Mutations at the interface between a minibinder and a bacterial aldo/keto reductase

The target, a bacterial aldo/keto reductase or possibly one domain of it: MQYTTLGRTGLAVSRLAFGAMTFTSGDRSIGSIYKTDADVADALVGEALDAGVNFFDTADAYASGQSETILGQVLKARRNEVVIASKVGFRTGTPLGQAGLSRRHILWSVEQSLKRIATDWIDVYIVHKEDPFTPIEETLSALDAVVRAGKVRYIGFSNWSAWKVAAALEIQKANGLALSRTDRCTTRCSVATSSATWFQ

The starting binder, of 73 residues: SAEELVKSLAPNADVYLEPAPDDPDVDILTFRNKDTGEEYQTFLITDDDPDYVTIFPLGPPPAKIFLELVRRR

Computed backbone of the complex, before any changes:
Amino acid sequence: MQYTTLGRTGLAVSRLAFGAMTFTSGDRSIGSIYKTDADVADALVGEALDAGVNFFDTADAYASGQSETILGQVLKARRNEVVIASKVGFRTGTPLGQAGLSRRHILWSVEQSLKRIATDWIDVYIVHKEDPFTPIEETLSALDAVVRAGKVRYIGFSNWSAWKVAAALEIQKANGLALSRTDRCTTRCSVATSSATWFQ
Amino acid sequence: SAEELVKSLAPNADVYLEPAPDDPDVDILTFRNKDTGEEYQTFLITDDDPDYVTIFPLGPPPAKIFLELVRRR
């Protein structure tokens, strides 16, 4: 297995990461993606660990939170040996406010993710998409608050335009906020990571 | 590229990428063991400049097969 440091961090990760998006305890609403139950998930994660994978990816929105719950269960005995990334921003419920990147939603969603994963911290907490309705300063201040509270170790962006990432970094520097350390942007994953198809 | 990274991580496999039929932003990643000809599928979301690649298993666990391919050293 090959290893690297994650973005602008000292965090050593395997160059092959395990995505838990397929993990479900009942939600099979996404017809293009096979859903993996807890027993199958345990076997797959065990094989990944044996192969030297230490980097596991989930999100609050994956299978209505079932992905986070299953991943936490199967990694429980080895939590200190692995890096867990999770995400916030896509809709997680029918209440109007259970989506986006407002301070209220970020502070609530990180607590729900910690509870589902059954852990005291998330290594990497990623804003999953842009929120055009929330001022970026509010989002960044909320992310700083969850880092300072010791609930997440690092923060990052996914599917943000490069100029917004650059603007976010300058705002974080100017205000002494926790800096975003990882950034992911792909031309082919915008629809899949936008996950309008995930919640239909 | 994510394809080049995956190939470097699985030296004993042929690697194929094809767009998913139902989602053009998702690629189906197929590993073919060079010795046995066995094929295993996952999907990935393509990243233009990846430090790492994320894969998502498709279906029931294959009998340790595609992770064995990446461990073969």

The site centred on the target strand around L16, A17 and F18. Binder V53 and I55 lay alongside it, forming backbone hydrogen bonds with target R15, A17 and G19. The binder's second helix rested against target L44, E47, A48 and A51, while binder D27 and D47 formed salt bridges with target R188 and R184. All structures and changes in binding described here were computed rather than measured. Each variant was compared with its parent, the best design up to that point.

The predicted affinity of the I45E variant was essentially unaltered. Binder I45, in the third strand, had only grazed target M21 and T186. The glutamate formed a salt bridge with target R184, while binder D47 lost contact with target T186. The new ion pair may have done little more than repay the cost of desolvating it, and the parent was retained.

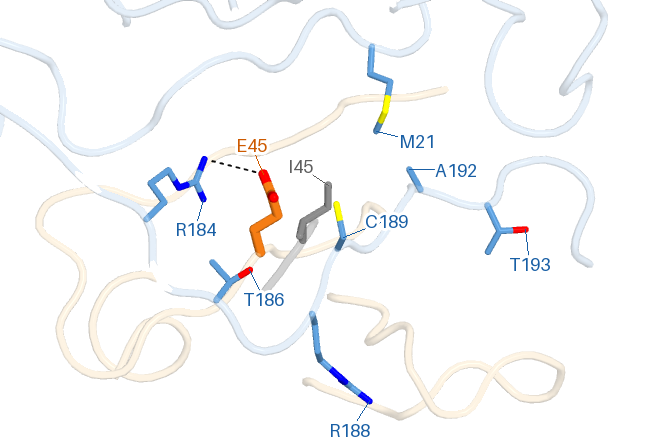
I45E near target M21, R184 and T186, with the old side chain in gray, the new one in orange and target residues in blue. Only one of the repeated predictions is pictured each time, with dashes for its possible hydrogen bonds; the discussion ignores those that don't recur across predictions.

The binder bearing P24K and V53P was predicted to engage the target less tightly than the parent, and was dropped. Binder P24 had brushed target R188 from a loop, and binder V53 had paired with target R15 and A17. The variant could not be placed reliably. Proline lacks an amide hydrogen, so disrupted strand pairing was a plausible cause, although neither mutation was tested alone.

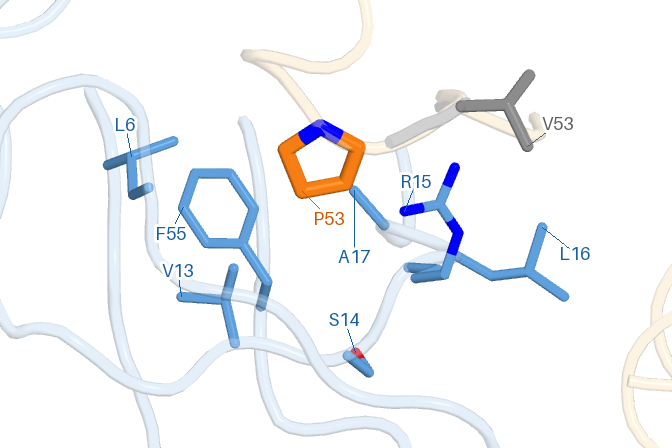
V53P beside target R15, L16 and A17.

For the variant with V53E and L67Y, binding was expected to be far weaker than the parent's, and neither mutation was kept. Binder V53 had belonged to the paired strand, and binder L67 had leaned from the second helix onto target E47, A48 and A51. No dependable pose emerged. A charge in the paired strand may have been costly, but the tyrosine's share could not be separated.

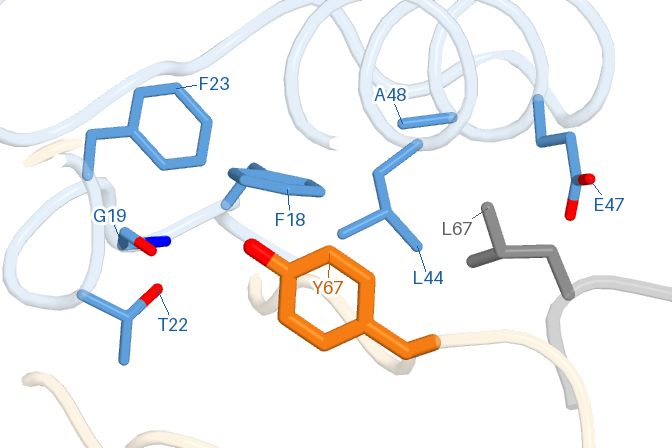
L67Y, laid onto the parent's pose, near target F18, E47 and A48.

L58A with L67F was a probable improvement in predicted binding, and this variant became the parent. Binder L58, in a loop, had lacked a steady partner, whereas the alanine touched target T22. The phenylalanine kept the leucine's contacts with target E47, A48 and A51 and also reached target F18, suggesting a better-filled hydrophobic patch. Elsewhere, binder S8 gained a hydrogen bond to target Q2 as several contacts rearranged. Either mutation could have supplied the gain.

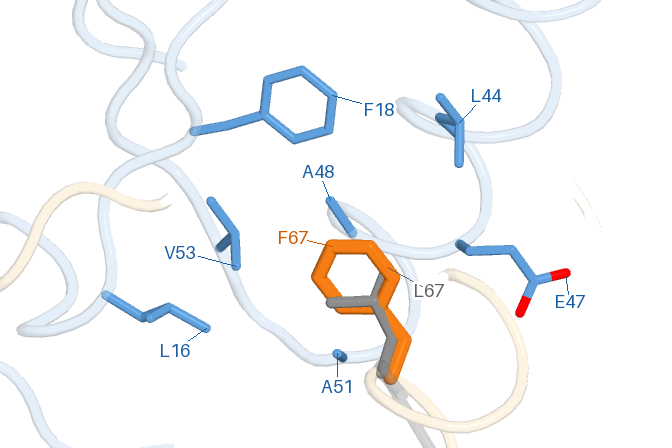
L67F among target F18, E47, A48 and A51.

With F67Y and R71F, computed affinity was about the same, so the parent stood. The tyrosine still met target E47 and A48 but lost the phenylalanine's contacts with target F18 and A51. Binder R71 had scarcely reached target A51; its replacement lay against target L16, which binder F66 ceased to touch. Gains and losses along the helix may have cancelled.

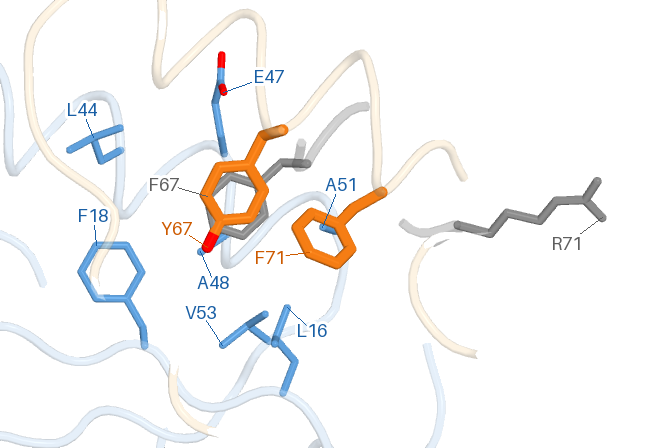
F67Y and R71F with target L16, F18, E47, A48 and A51.

The binder bearing P60L was predicted to engage the target far more tightly, and became the parent. At the start of the binder's second helix, proline had only skimmed target V40. Leucine settled against target A43 and L44, and binder F67 gained contact with target L16, although binder A20 and F43 lost contacts. The longer nonpolar side chain probably helped by covering hydrophobic surface on the target helix that proline could not reach.

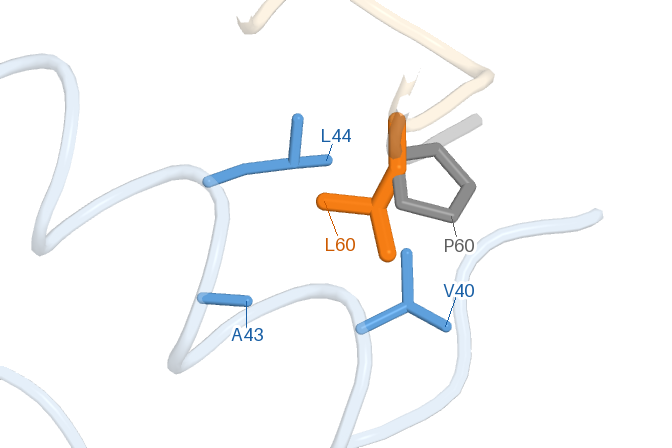
P60L facing target V40, A43 and L44.

For V15I with F56V, binding was expected to be stronger than the parent's, and both were carried forward. Binder position 15, in the first strand, had no steady target contact before or after. In the paired strand, binder F56 had touched target G19 and M21, and valine kept only the latter. The contacts did not explain the gain, though valine's preference for strands may have contributed.

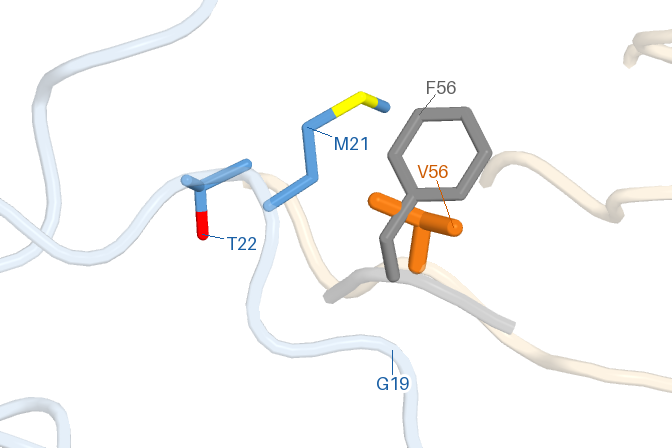
F56V near target G19, M21 and T22.

I55L probably made no difference to modelled binding and was not adopted here. Like isoleucine, leucine rested on target L16 and formed backbone hydrogen bonds with target A17 and G19. Binder L60 lost a contact with target V40. The two equally sized aliphatic side chains appeared interchangeable.

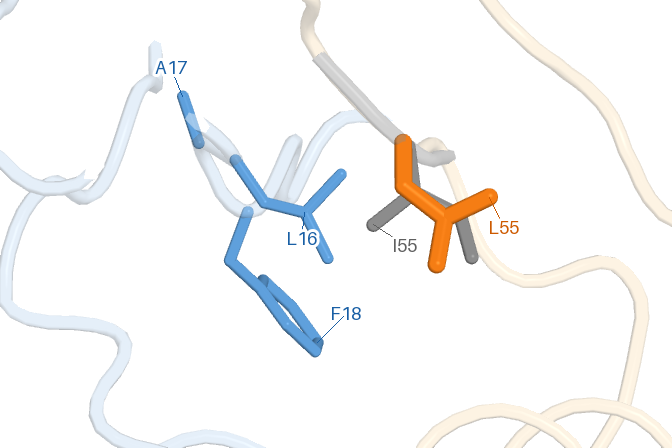
I55L alongside target L16, A17 and F18.

Predicted affinity was severely compromised by D22M with V70W, and the variant was discarded. Binder loop position 22 had no steady contact in either form. Binder V70, in the second helix, had touched target L16, and tryptophan added target M1 and R15. The pose shifted, however: binder L5 left target R15, and binder S8 lost its hydrogen bonds to target Q2. The bulky indole may have made room for itself by displacing the first helix.

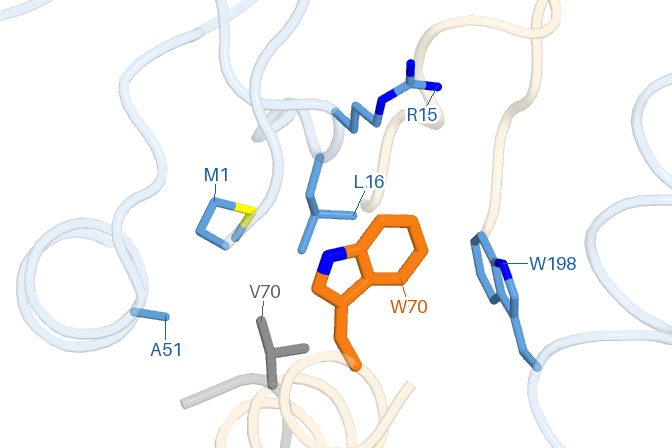
V70W near target M1, R15 and L16.

The binder bearing D48E and F66L was modelled as engaging the target about as tightly as the parent, which was retained. Binder D48 had rested on target T187, whereas glutamate merely brushed target C185. Leucine lost the contact of binder F66 with target L16, but binder L9 and V53 both gained contact with that residue, perhaps in compensation.

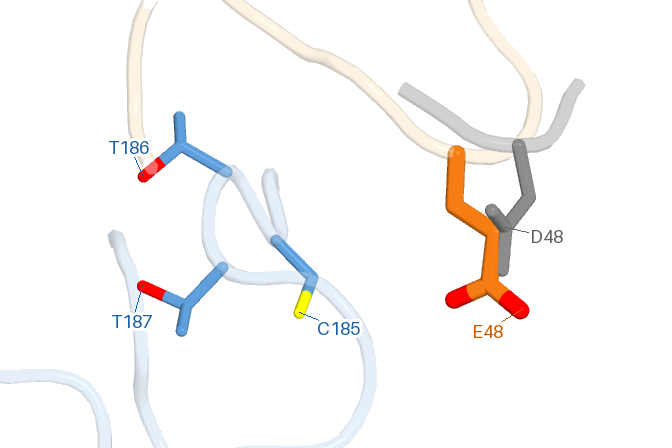
D48E beside target C185, T186 and T187.

For the Y52F variant, binding was expected to be on par with the parent's, and tyrosine stayed. In the loop before the paired strand, either ring lay against target L6, R15, A17, F55 and R184. Removing the hydroxyl removed a hydrogen bond to target R184, and losses elsewhere included the salt bridge from binder D27 to target R188. These polar interactions apparently contributed little net affinity in the prediction.

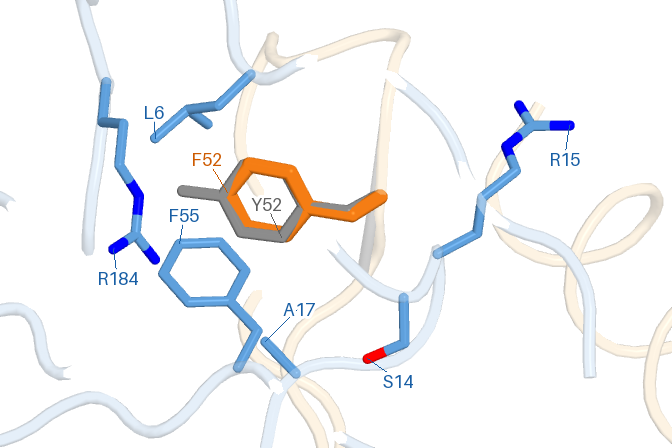
Y52F among target L6, R15, F55 and R184.

The combination of L9M, Y52F, T54V and G59E was probably neutral for predicted binding and was not kept. Binder L9 had touched target Q2, and methionine added target R15 and L16. Binder positions 52 and 54 both lost hydrogen bonds to target R184 but stayed against target A17. Binder G59 had grazed target L44, whereas glutamate formed a salt bridge with target K35. Opposing effects may have been hidden within the total.

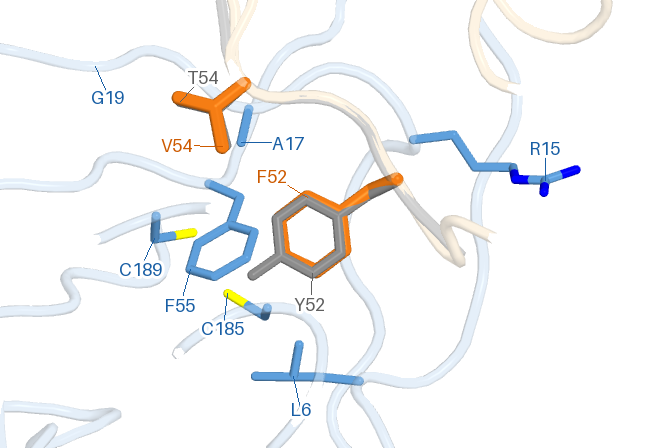
Y52F and T54V with target R15, A17, F55 and C185.

Computed affinity fell sharply with L9I, D25T, I55Y and F67V, and the parent remained. Binder L9 and D25 had touched target Q2 and T186, respectively. Binder I55 and F67 had both covered target L16, with the ring also spanning target F18 and the adjacent helix. The variant had no reliable pose. Crowding at position 55 and lost packing at position 67 were both plausible, but neither was isolated.

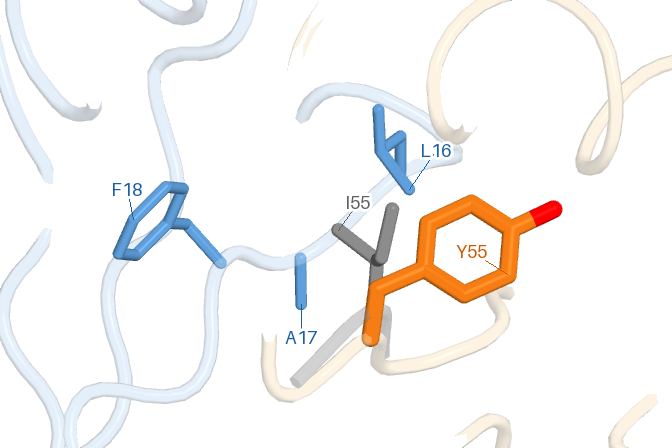
I55Y alongside target L16, A17 and F18.

The binder bearing I55K was predicted to engage the target far less tightly than the parent, and was set aside. Isoleucine had lain against target L16 while its backbone paired with target A17 and G19; with lysine, no trustworthy placement was found. Since leucine had been tolerated, the likely difficulty was a charge in nonpolar surroundings.

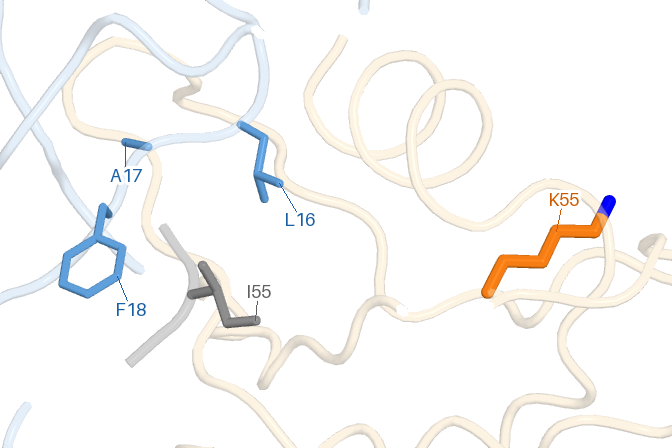
I55K, laid onto the parent's pose, beside target L16, A17 and F18.

For the variant with L5V, I45E, I55L and R71K, binding was expected to be stronger, and it became the parent. Binder position 5 still touched target R15. Position 45 exchanged a glancing contact with target R184 for proximity to the like-charged target D57. Binder L55 kept the backbone bonds without touching target L16, and binder K71 stayed on target A51 but lacked arginine's salt bridge to target E47. These local changes did not explain the gain. Elsewhere, binder L9 gained contact with target L16, and binder D48 formed a backbone hydrogen bond with target C185, which may have helped.

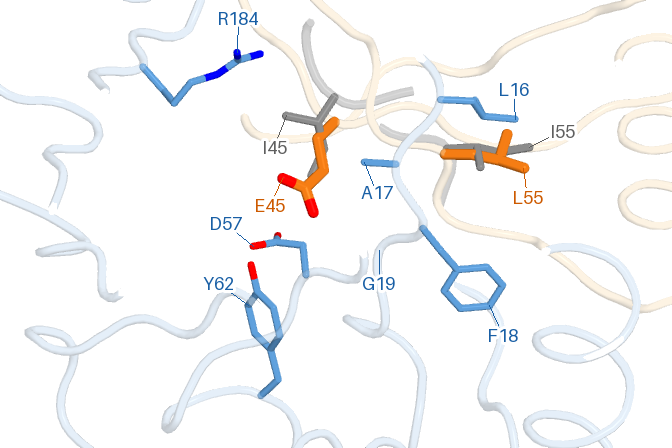
I55L and I45E with target L16, A17, D57 and R184.

L9R with D22E was a probable large impairment of predicted binding, and was rejected. Binder L9, in the first helix, had nestled against target Q2, R15 and L16, while binder D22 had no steady partner. The variant could not be positioned with confidence. Arginine would have brought positive charge close to target R15 and the nonpolar target L16, making it the likelier, though unproven, cause.

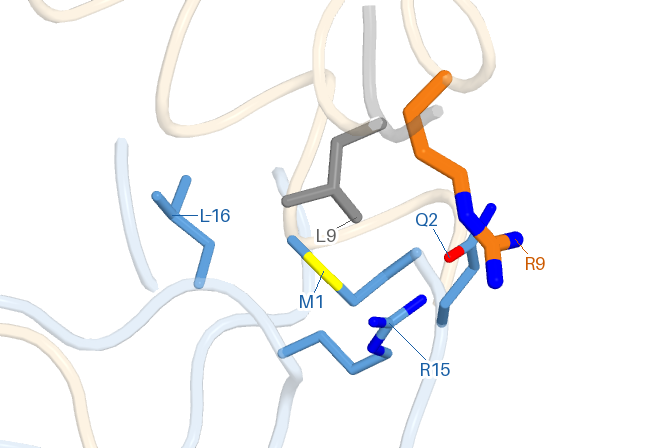
L9R, laid onto the parent's pose, near target Q2, R15 and L16.

Predicted affinity was little altered by D51N with Y52I, and the parent was kept. Asparagine preserved the backbone hydrogen bond to target R15 and added contact with target T4. Isoleucine retained target R15 and F55, gave up target L6 and A17, and also reached target T4. An aromatic ring therefore seemed dispensable in this loop, at least beside asparagine.

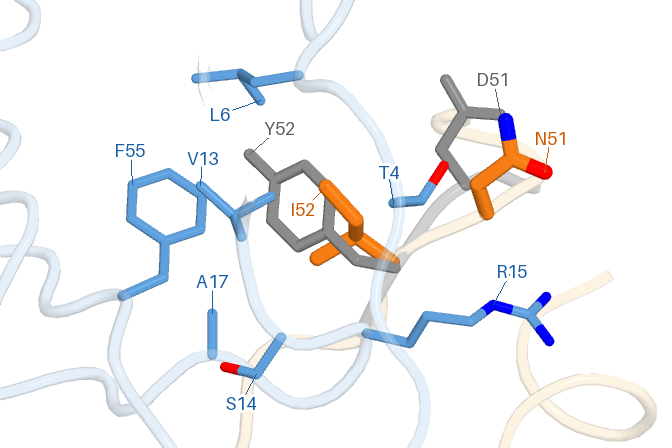
Y52I and D51N near target T4, R15 and F55.

The best design overall carried L5V, V15I, I45E, I55L, F56V, L58A, P60L, L67F and R71K. Its interface was modelled with confidence, and its predicted binding was far better than that of the starting binder.

Its sequence: SAEEVVKSLAPNADIYLEPAPDDPDVDILTFRNKDTGEEYQTFLETDDDPDYVTLVPAGLPPAKIFFELVKRR

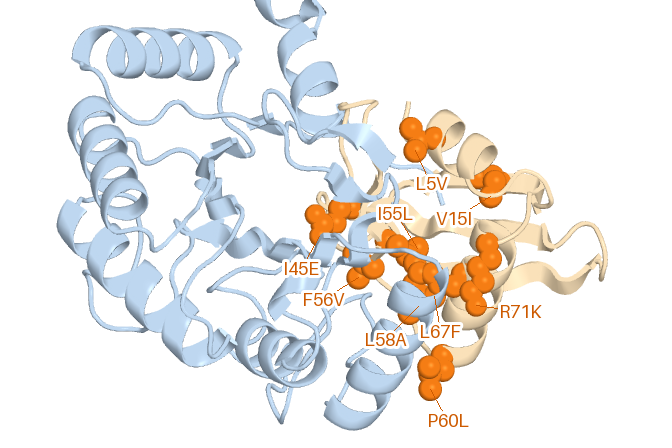
The final complex, with the target in pale blue, the binder in pale orange and side chains that differ from the start as orange spheres.

The predictions favored a binder that paired its strand, through positions 53 and 55, with the backbone of target R15, A17 and G19, and surrounded that pairing with nonpolar side chains. Binder position 55 accepted isoleucine or leucine. Leucine at binder position 60, against target A43 and L44, gave the clearest single gain. Phenylalanine at 67, reaching target F18, and valine at 56, against target M21, belonged to improved variants but shared the credit. Binder position 9 suited leucine or methionine, and position 52 accepted tyrosine, phenylalanine or isoleucine. Adding or removing polar interactions with target R184 changed little.

The predictions most clearly disfavored lysine at binder position 55. With less certainty, because other mutations accompanied them, they also argued against proline or glutamate at 53, tyrosine at 55, arginine at 9, valine at 67 and tryptophan at 70. On the whole they favored intact strand pairing and well-fitted hydrophobic packing, without new charge or excess bulk around target L16.